The target is the immunity protein Imm1 from Paenibacillus.

Target sequence: MIKSISIDAWNGATFKEEIVVNPTWTDTLSILRKLDGDKFTLVFFEVSDTDSALVGGGPEYFIVSITIDDSIYTLMNDKQGNSEIPLVAGGQLGNYCDNICIELIPMLEVIRYFYETGKLLELHKWKQE

Starting nanobody, numbered sequentially along the chain: EVQLLESGGGLVQPGGSLRLSCAASGFRFRAFGMSWVRQAPGKGPEWVSGINVLAGITYYAASVKGRFTISRDNSKNTLYLQMNSLRAEDTAVYYCARPDGPEFFNEDNPRGQGTLVTVSS

A model of the two together, with the target as the first chain:
């Protein structure tokens, strides 16, 4: 059960956090689609002290990280990891290997499954960190 | 208000190790990347290492890569820096900082009072 989700809203060097308690899937989808890599760069999902999820970046590519029982899993695609894509997550520009830069639909698929079940969608490839 | 409290500094011989800690409060620690910044005597601040909010994404200055390891424990609101193979040039006051913008290093970032690391024979 997701306790809350939050999204950052940046204005230059300052930001504010927008929080929704006990979000519906409609709330969640609406918030995830705000990610633009500029004003809105990170969505945080709070489940428990040991379980959470993060989606950073946008508008085209996202980094997806899910924590279950304090173990951190990063969603991967099928790419080789030979190049990097610049993304802004948590207000910070980073260069991310292309094999963890996830397009919108796969991101939504794994986040919806996590929202509904609290688990990794194992049809997808995950790197345990 | 944002509060950051560094600890774990001390005197150590070259080749030794130290682990720094930074206790964070007054903000949602899980939602931010964090950095270590150091200032050697007579020098300006130097970014050392950063950790993004995303799993396994860490960054290091060339001068420390392979010797230092940044980590975080979100359940304890604590940032760590494991420093191995210490050298005299690592002598500095070390600060943890919360990057508030697109870069890991910004002079206006909140930071703590610092902890002194002295590497000397």
């Amino acid at each position: 059960m997701i306790k809350s989700i939050s999204i950052d809203a940046w204005n230059g060097a300052t930001f504010k956090e927008e929080i929704v308690v006990n979000p519906t899937w409609t709330d969640t989808l609406s918030i995830l689609r705000k990610l633009d890599g500029d004003k809105f760069t990170l969505v945080f999902f709070e489940v428990s002290d040991t379980d959470s999820a993060l989606v950073g970046g946008g508008p085209e590519y996202f980094i997806v990280s899910i924590t279950i029982d304090d173990s951190i899993y990063t969603l991967m695609n099928d790419k080789q990891g030979n190049s990097e894509i610049p993304l802004v997550a948590g207000g910070q520009l980073g260069n991310y290997c292309d094999n963890i830069c996830i397009e919108l639909i796969p991101m939504l698929e794994v986040i919806r499954y996590f929202y509904e079940t609290g688990k990794l969608l194992e049809l997808h490839k995950w790197k345990q960190e | 208000e944002v509060q950051l409290l560094e600890s774990g500094g001390g005197l150590v011989q070259p080749g030794g190790s130290l682990r720094l800690s930074c206790a964070a409060s007054g903000f949602r620690f899980r939602a931010f990347g964090m950095s270590w910044v150091r200032q050697a005597p007579g020098k300006g601040p130097e970014w050392v290492s950063g950790i993004n909010v995303l799993a396994g994404i860490t960054y290091y200055a060339a001068s420390v890569k392979g010797r230092f390891t940044i980590s975080r424990d979100n359940s304890k609101n604590t940032l760590y820096l494991q420093m191995n193979s210490l050298r005299a040039e690592d002598t500095a006051v070390y600060y943890c900082a919360r990057p508030d913008g697109p870069e890991f290093f910004n002079e206006d970032n909140p930071r703590g009072q610092g902890t002194l690391v002295t590497v000397s024979s």

All structures and binding outcomes here were predicted by computation, and none was measured.

## Design 1: Tyr59→Glu

The binder's Tyr59, in CDR2, grazed target Gly94, Asn95 and Tyr96. Where this swap was made, predicted affinity was preserved. Glutamate brushed only Asn95, suggesting that the position contributed little at this stage. The starting nanobody remained the parent sequence.

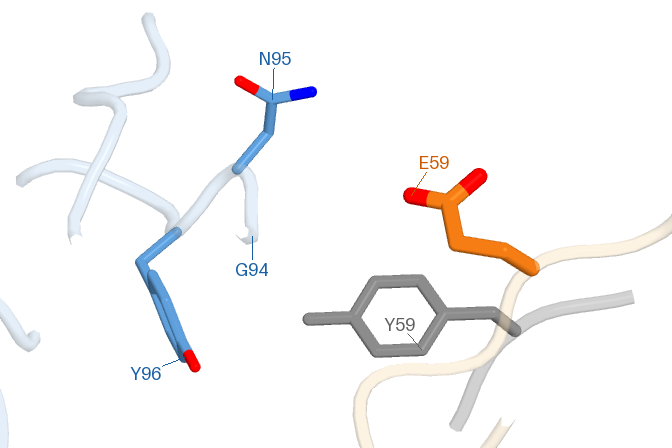
Tyr59→Glu beside target Gly94, Asn95 and Tyr96, with the old side chain gray, the new one orange and target residues blue. The close-ups each come from a single predicted structure, whose polar contacts are dashed; the text goes by what most predictions agree on, which may be fewer bonds.

## Design 2: Arg98→Asp/Gly101→Ala

In CDR3, Arg98 lightly touched target Phe15, and Gly101 skimmed target Trp10, Gly91 and Gln92. Our calculations indicated that the pair disfavored complex formation. No reliable binding arrangement emerged, so contacts could not explain the loss.

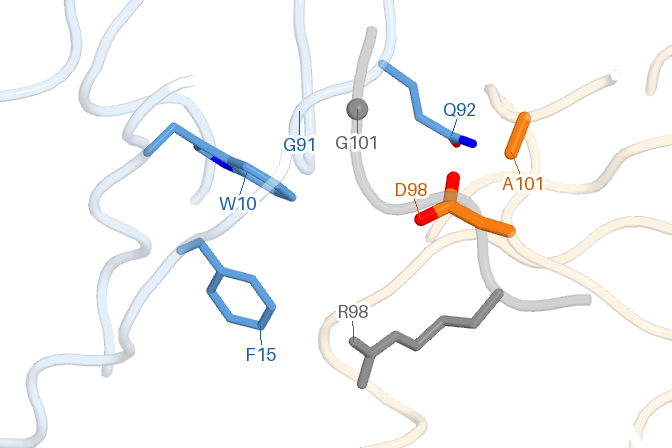
Arg98→Asp/Gly101→Ala overlaid on the parent's pose, near target Trp10, Phe15, Gly91 and Gln92.

## Design 3: Arg30→Val/Asn52→Leu

Arg30 in CDR1 rested on target Phe44, while Asn52 in CDR2 hydrogen-bonded to target Tyr96. Next to the parent sequence, this variant was predicted to bind far better, and it became the new parent.

Val30 kept the Phe44 contact, and Leu52 settled against target Gln92. Nearby, binder Val53 traded target Leu54 for Ala89, and binder Ala55 gained Tyr96. Nonpolar side chains may suit this largely hydrophobic surface, though neither swap was tested alone.

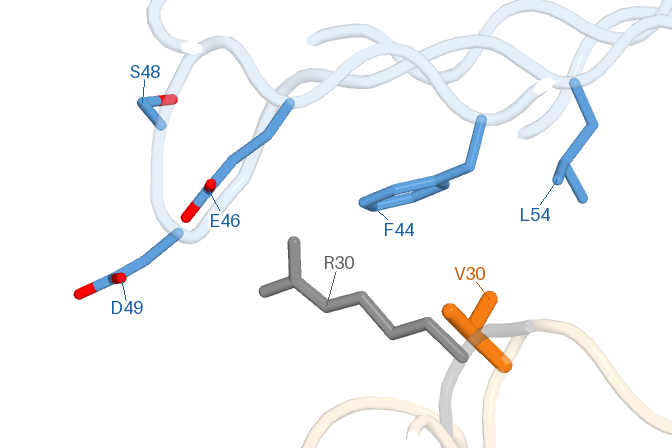
Arg30→Val near target Phe44, Glu46 and Leu54.

## Design 4: Ala55→Val

Ala55 in CDR2 lay against target Tyr96. What the swap did, basically, was reduce predicted binding. Valine added target Ile100, but binder Val53 lost target Leu42, so the extra bulk may have displaced the loop.

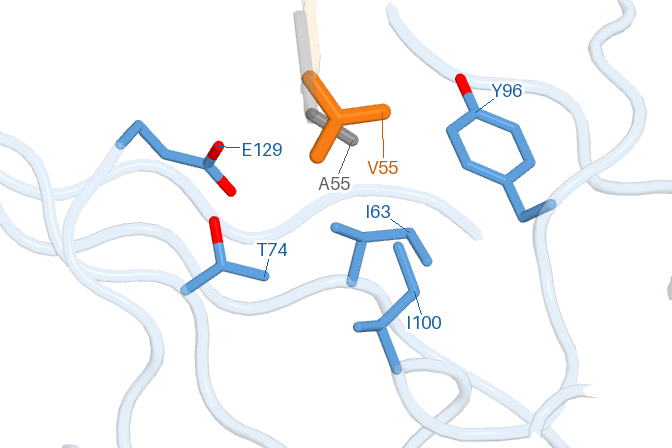
Ala55→Val near target Ile63, Tyr96 and Ile100.

## Design 5: Gly33→Ala/Leu52→Thr/Val53→Pro

Gly33 in CDR1 grazed target Gln92, Leu52 pressed against it, and Val53 sat on target Leu42 and Ala89. With these swaps, computed affinity fell sharply. Ala33 packed against Gln92, but Thr52 and Pro53 made only glancing contacts, and binder Pro99 lost its hold on Gln92. Weaker CDR2 packing probably outweighed the gain.

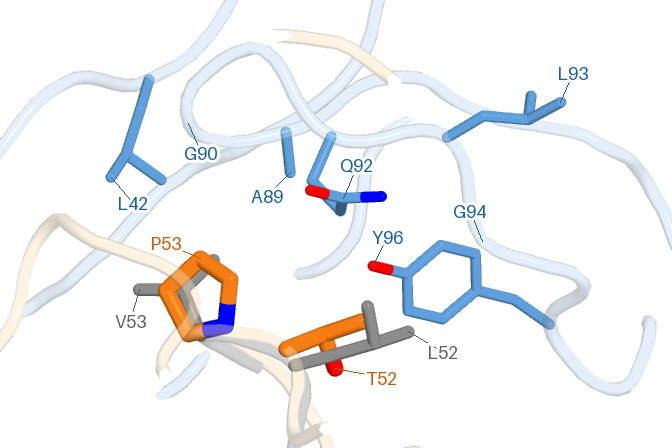
Leu52→Thr/Val53→Pro near target Leu42, Ala89, Gln92 and Tyr96.

## Design 6: Arg28→Met/Phe32→Pro/Pro99→Ala

In CDR1, Arg28 formed a salt bridge with target Glu17 and leaned on Phe44, while Phe32 met target Phe15. Pro99 in CDR3 rested on target Gln92. Our calculations indicated that these swaps strongly disfavored complex formation.

Met28 touched Glu17 but could not pair with its charge, and Pro32 and Ala99 hardly reached the target. New contacts from binder Ala31 to Phe15 and from binder Pro102 to Gln92 apparently could not compensate.

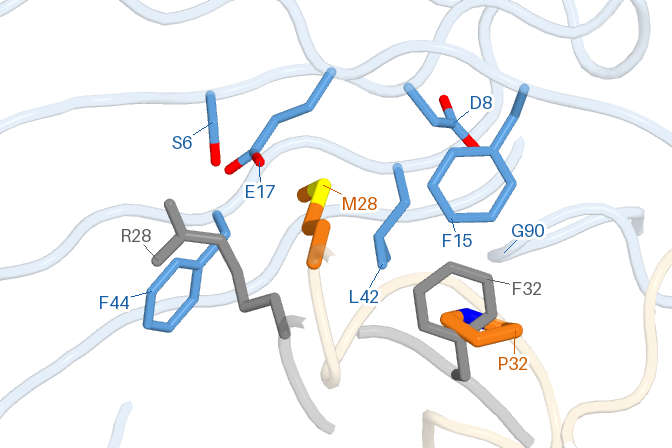
Arg28→Met/Phe32→Pro near target Phe15, Glu17 and Phe44.

## Design 7: Leu52→Val

Leu52 packed against target Gln92. Compared with the parent sequence, the valine variant was predicted to bind worse. Val52 only brushed target Gln92 and Tyr96, suggesting that the position needed leucine's reach as well as its hydrophobicity.

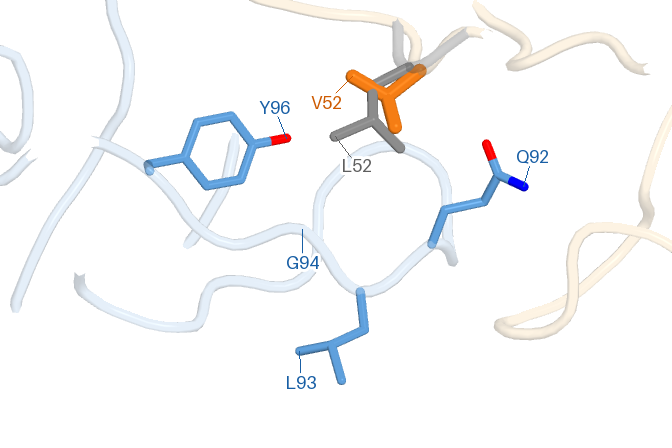
Leu52→Val beside target Gln92 and Tyr96.

## Design 8: Arg98→Ser/Pro102→Leu

In CDR3, Arg98 had no lasting target contact, and Pro102 skimmed target Gly91 and Gln92. The pair's effect was to cut predicted binding sharply. Ser98 likewise found no partner, and Leu102 grazed target Gln92 and Leu93. These contacts explain little, though the loop's shape may have changed.

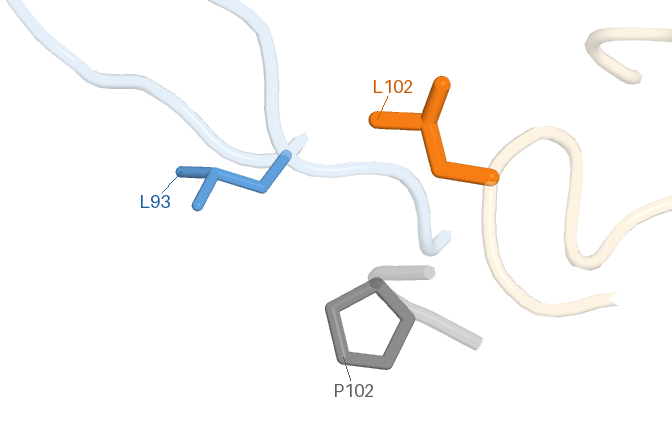
Pro102→Leu beside target Leu93, with the parent overlaid on the new pose.

## Design 9: Arg28→His/Val53→Tyr/Ala55→Leu

Arg28 engaged target Glu17 and Phe44, Val53 met target Leu42 and Ala89, and Ala55 touched target Tyr96. Where these swaps were made, predicted affinity dropped steeply. The binder could not be placed reliably, so a lost salt bridge and a crowded CDR2 are only possible explanations.

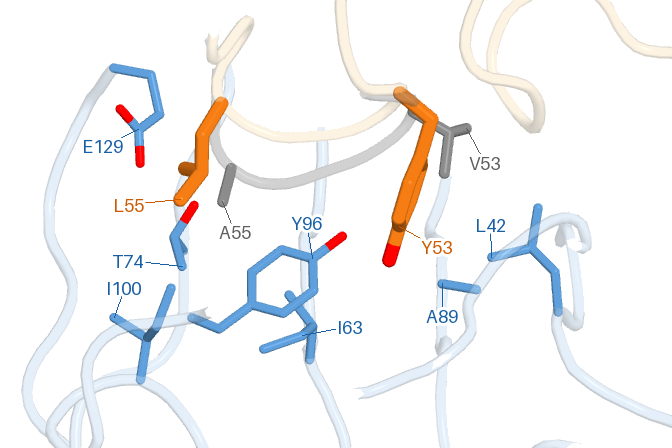
Val53→Tyr/Ala55→Leu with target Leu42, Ala89, Tyr96 and Ile100.

## Design 10: Arg28→His/Ile51→Thr/Pro102→Gln

Arg28 paired with target Glu17, Ile51 in CDR2 had no consistent partner, and Pro102 grazed target Gly91 and Gln92. Our calculations indicated that the combination strongly disfavored binding.

His28 kept target Phe44 but lost the salt bridge, Thr51 brushed Gln92, and Gln102 made a backbone hydrogen bond with Gly91. Binder Val53, Leu54 and Pro99 all lost packing contacts, and together the losses probably outweighed the new bond.

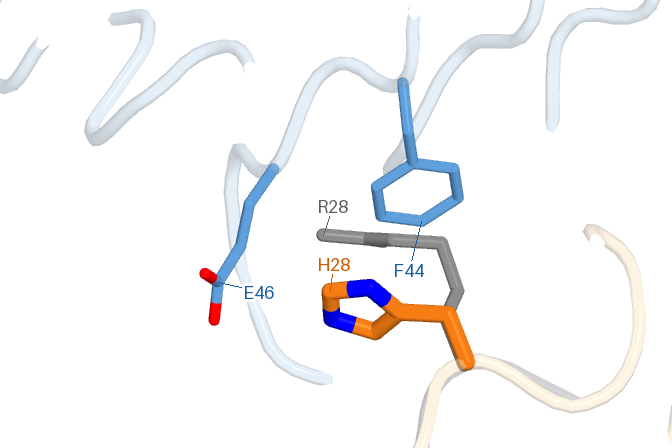
Arg28→His near target Phe44 and Glu46, with the parent overlaid on the new pose.

## Design 11: Leu54→Ile/Pro99→Asn/Asp100→Asn

The binder's Leu54, in CDR2, touched the target's Leu54 and Ile63. Pro99 rested on target Gln92, and Asp100 skimmed target Trp10 and Ala13. Next to the parent sequence, this variant bound better in the prediction and was carried forward.

Ile54 kept both partners and added target Ser65 and Tyr96, while binder Leu52 also gained Tyr96. Asn99 added a hydrogen bond to Gln92, and Asn100 stayed peripheral. Fuller packing and the amide pairing plausibly helped, but their contributions could not be separated.

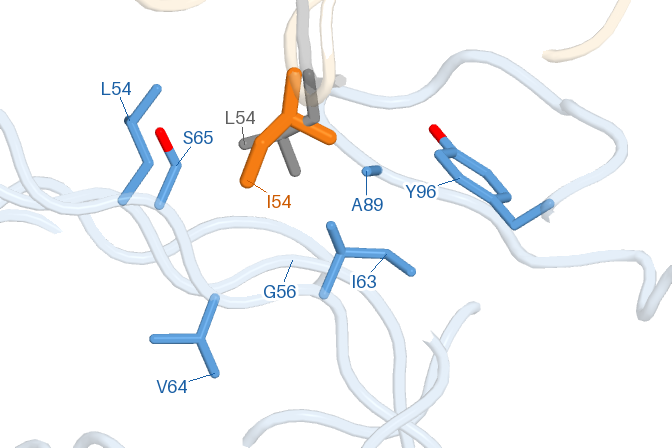
Binder Leu54→Ile among target Leu54, Ile63, Ser65 and Tyr96.

## Design 12: Phe32→Tyr

Phe32 now nestled against target Trp10 and Phe15. What the added hydroxyl did was reduce modelled binding. Tyr32 kept Phe15 but lost Trp10, perhaps because accommodating the polar group shifted the ring.

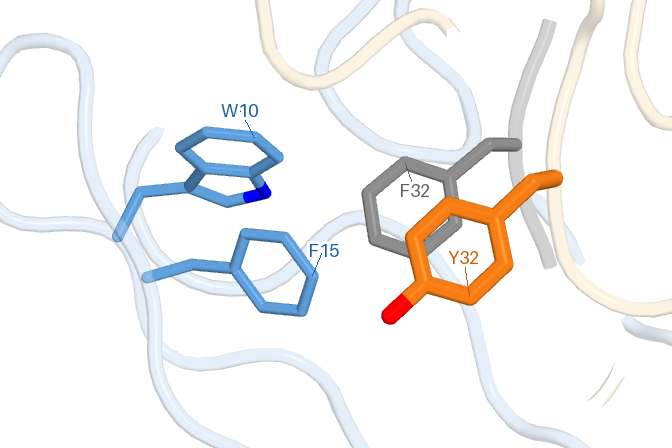
Phe32→Tyr beside target Trp10 and Phe15.

## Design 13: Arg28→Ser/Tyr59→Phe

Arg28 held target Glu17 and Phe44, and Tyr59 by now hydrogen-bonded to the backbone of target Asn95. With both swaps made, expected affinity plunged. No dependable pose was found, although serine lacks the charge and phenylalanine the hydroxyl that those polar contacts presumably required.

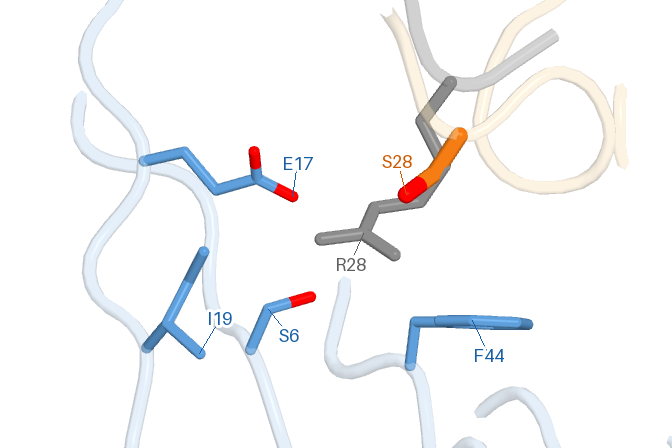
Arg28→Ser with target Ser6, Glu17 and Phe44.

## Design 14: Ala31→Leu

Ala31 in CDR1 scarcely reached target Leu42 and Gly90. Our calculations indicated that the swap favored complex formation, and it joined the parent sequence. Leu31 packed against target Leu42 and Phe44, probably covering hydrophobic surface that alanine had left open.

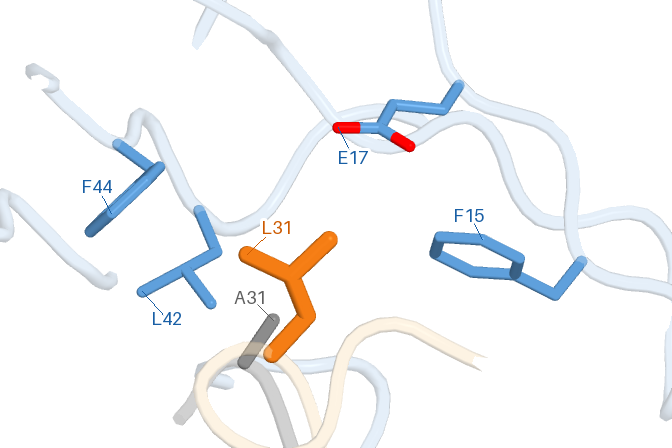
Ala31→Leu near target Phe15, Leu42 and Phe44.

## Design 15: Val30→Thr/Val53→Tyr

Val30 lay on target Phe44, and Val53 on target Leu42 and Ala89. Against the parent sequence, this variant was predicted to bind far worse. Thr30 lost Phe44. Tyr53 added target Leu54, but binder Ile54 lost that residue along with target Ser65 and Tyr96, suggesting that the large ring crowded out its neighbor.

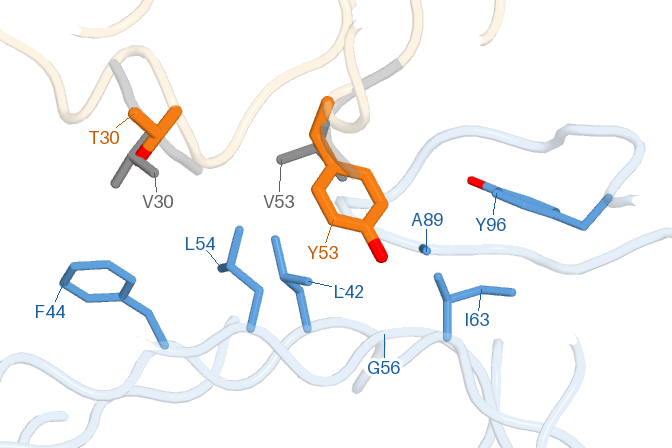
Val30→Thr/Val53→Tyr near target Leu42, Phe44, Leu54 and Ala89.

## Design 16: Arg28→Asn/Leu52→Trp/Val53→Tyr

Arg28 engaged target Glu17 and Phe44, Leu52 met target Gln92 and Tyr96, and Val53 covered target Leu42 and Ala89. In essence, the swaps greatly reduced predicted binding. The pose was uncertain, leaving the lost charge and two adjacent bulky rings as unconfirmed causes.

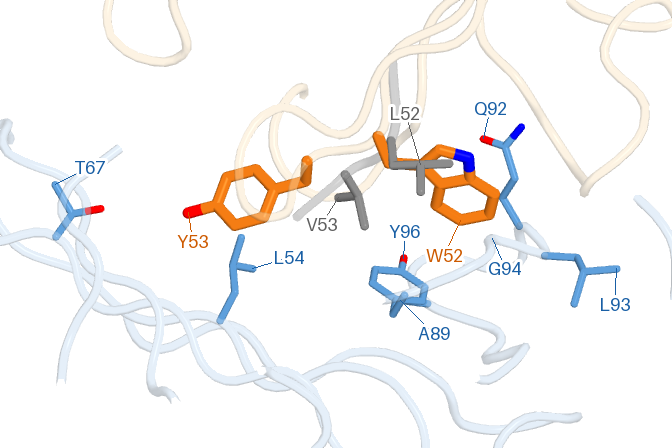
Leu52→Trp/Val53→Tyr overlaid on the parent's pose, near target Ala89, Gln92 and Tyr96.

## Design 17: Arg28→Pro/Leu52→Arg

Arg28 again paired with target Glu17, and Leu52 lay against target Gln92 and Tyr96. Where these swaps were made, computed affinity fell a long way.

Pro28 touched target Phe15 and Glu17 without a salt bridge. Arg52 kept Gln92 and hydrogen-bonded to the backbone of target Leu93, but lost Tyr96. Binder Tyr59 and Pro102 also lost hydrogen bonds to the target backbone, so the new contacts seem to have replaced more valuable ones.

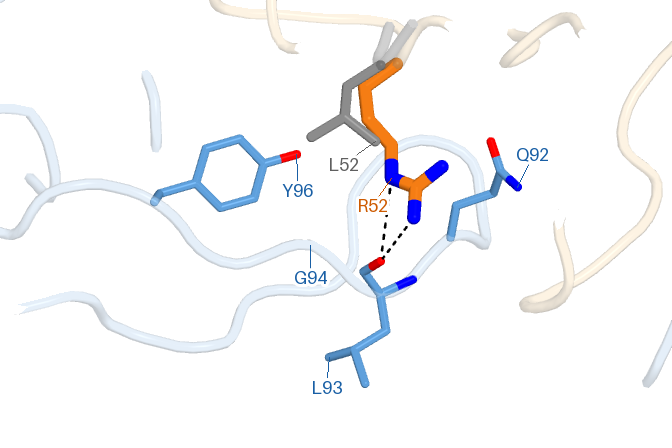
Leu52→Arg beside target Gln92, Leu93 and Tyr96.

## The resulting nanobody

Design 14 was the best overall, with predicted binding far better than the start and a confidently modelled interface. It carried Arg30→Val/Ala31→Leu/Asn52→Leu/Leu54→Ile/Pro99→Asn/Asp100→Asn.

Final sequence: EVQLLESGGGLVQPGGSLRLSCAASGFRFVLFGMSWVRQAPGKGPEWVSGILVIAGITYYAASVKGRFTISRDNSKNTLYLQMNSLRAEDTAVYYCARNNGPEFFNEDNPRGQGTLVTVSS

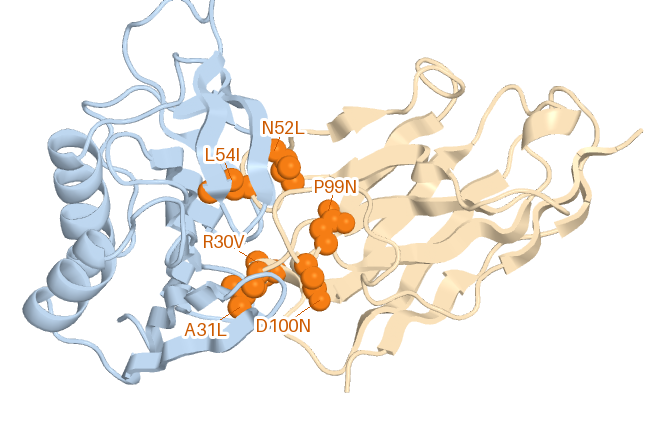
The final complex, with the target pale blue, the binder pale orange and side chains that differ from the start as orange spheres.

The predictions favored aliphatic side chains of well-matched size against the target's strands. In CDR1, that meant Val30 on target Phe44 and Leu31 on target Leu42 and Phe44. In CDR2, it meant Leu52 on target Gln92 and Tyr96, Val53 on target Leu42 and Ala89, and Ile54 on target Leu54, Ile63, Ser65 and Tyr96. Binder Phe32 supplied a plain aromatic ring for target Trp10 and Phe15.

Around this packing, the favored designs had specific polar partners: a positive Arg28 for target Glu17, the Asn99 amide for target Gln92, and Tyr59 and Pro102 for the target backbone at Asn95 and Leu93.

Single swaps argued against shortening binder Leu52, enlarging Ala55 or adding a hydroxyl to Phe32. The predictions also disfavored every design that replaced binder Arg28, Arg98 or Pro102, or put tyrosine or proline at position 53, although those swaps were only tested alongside others.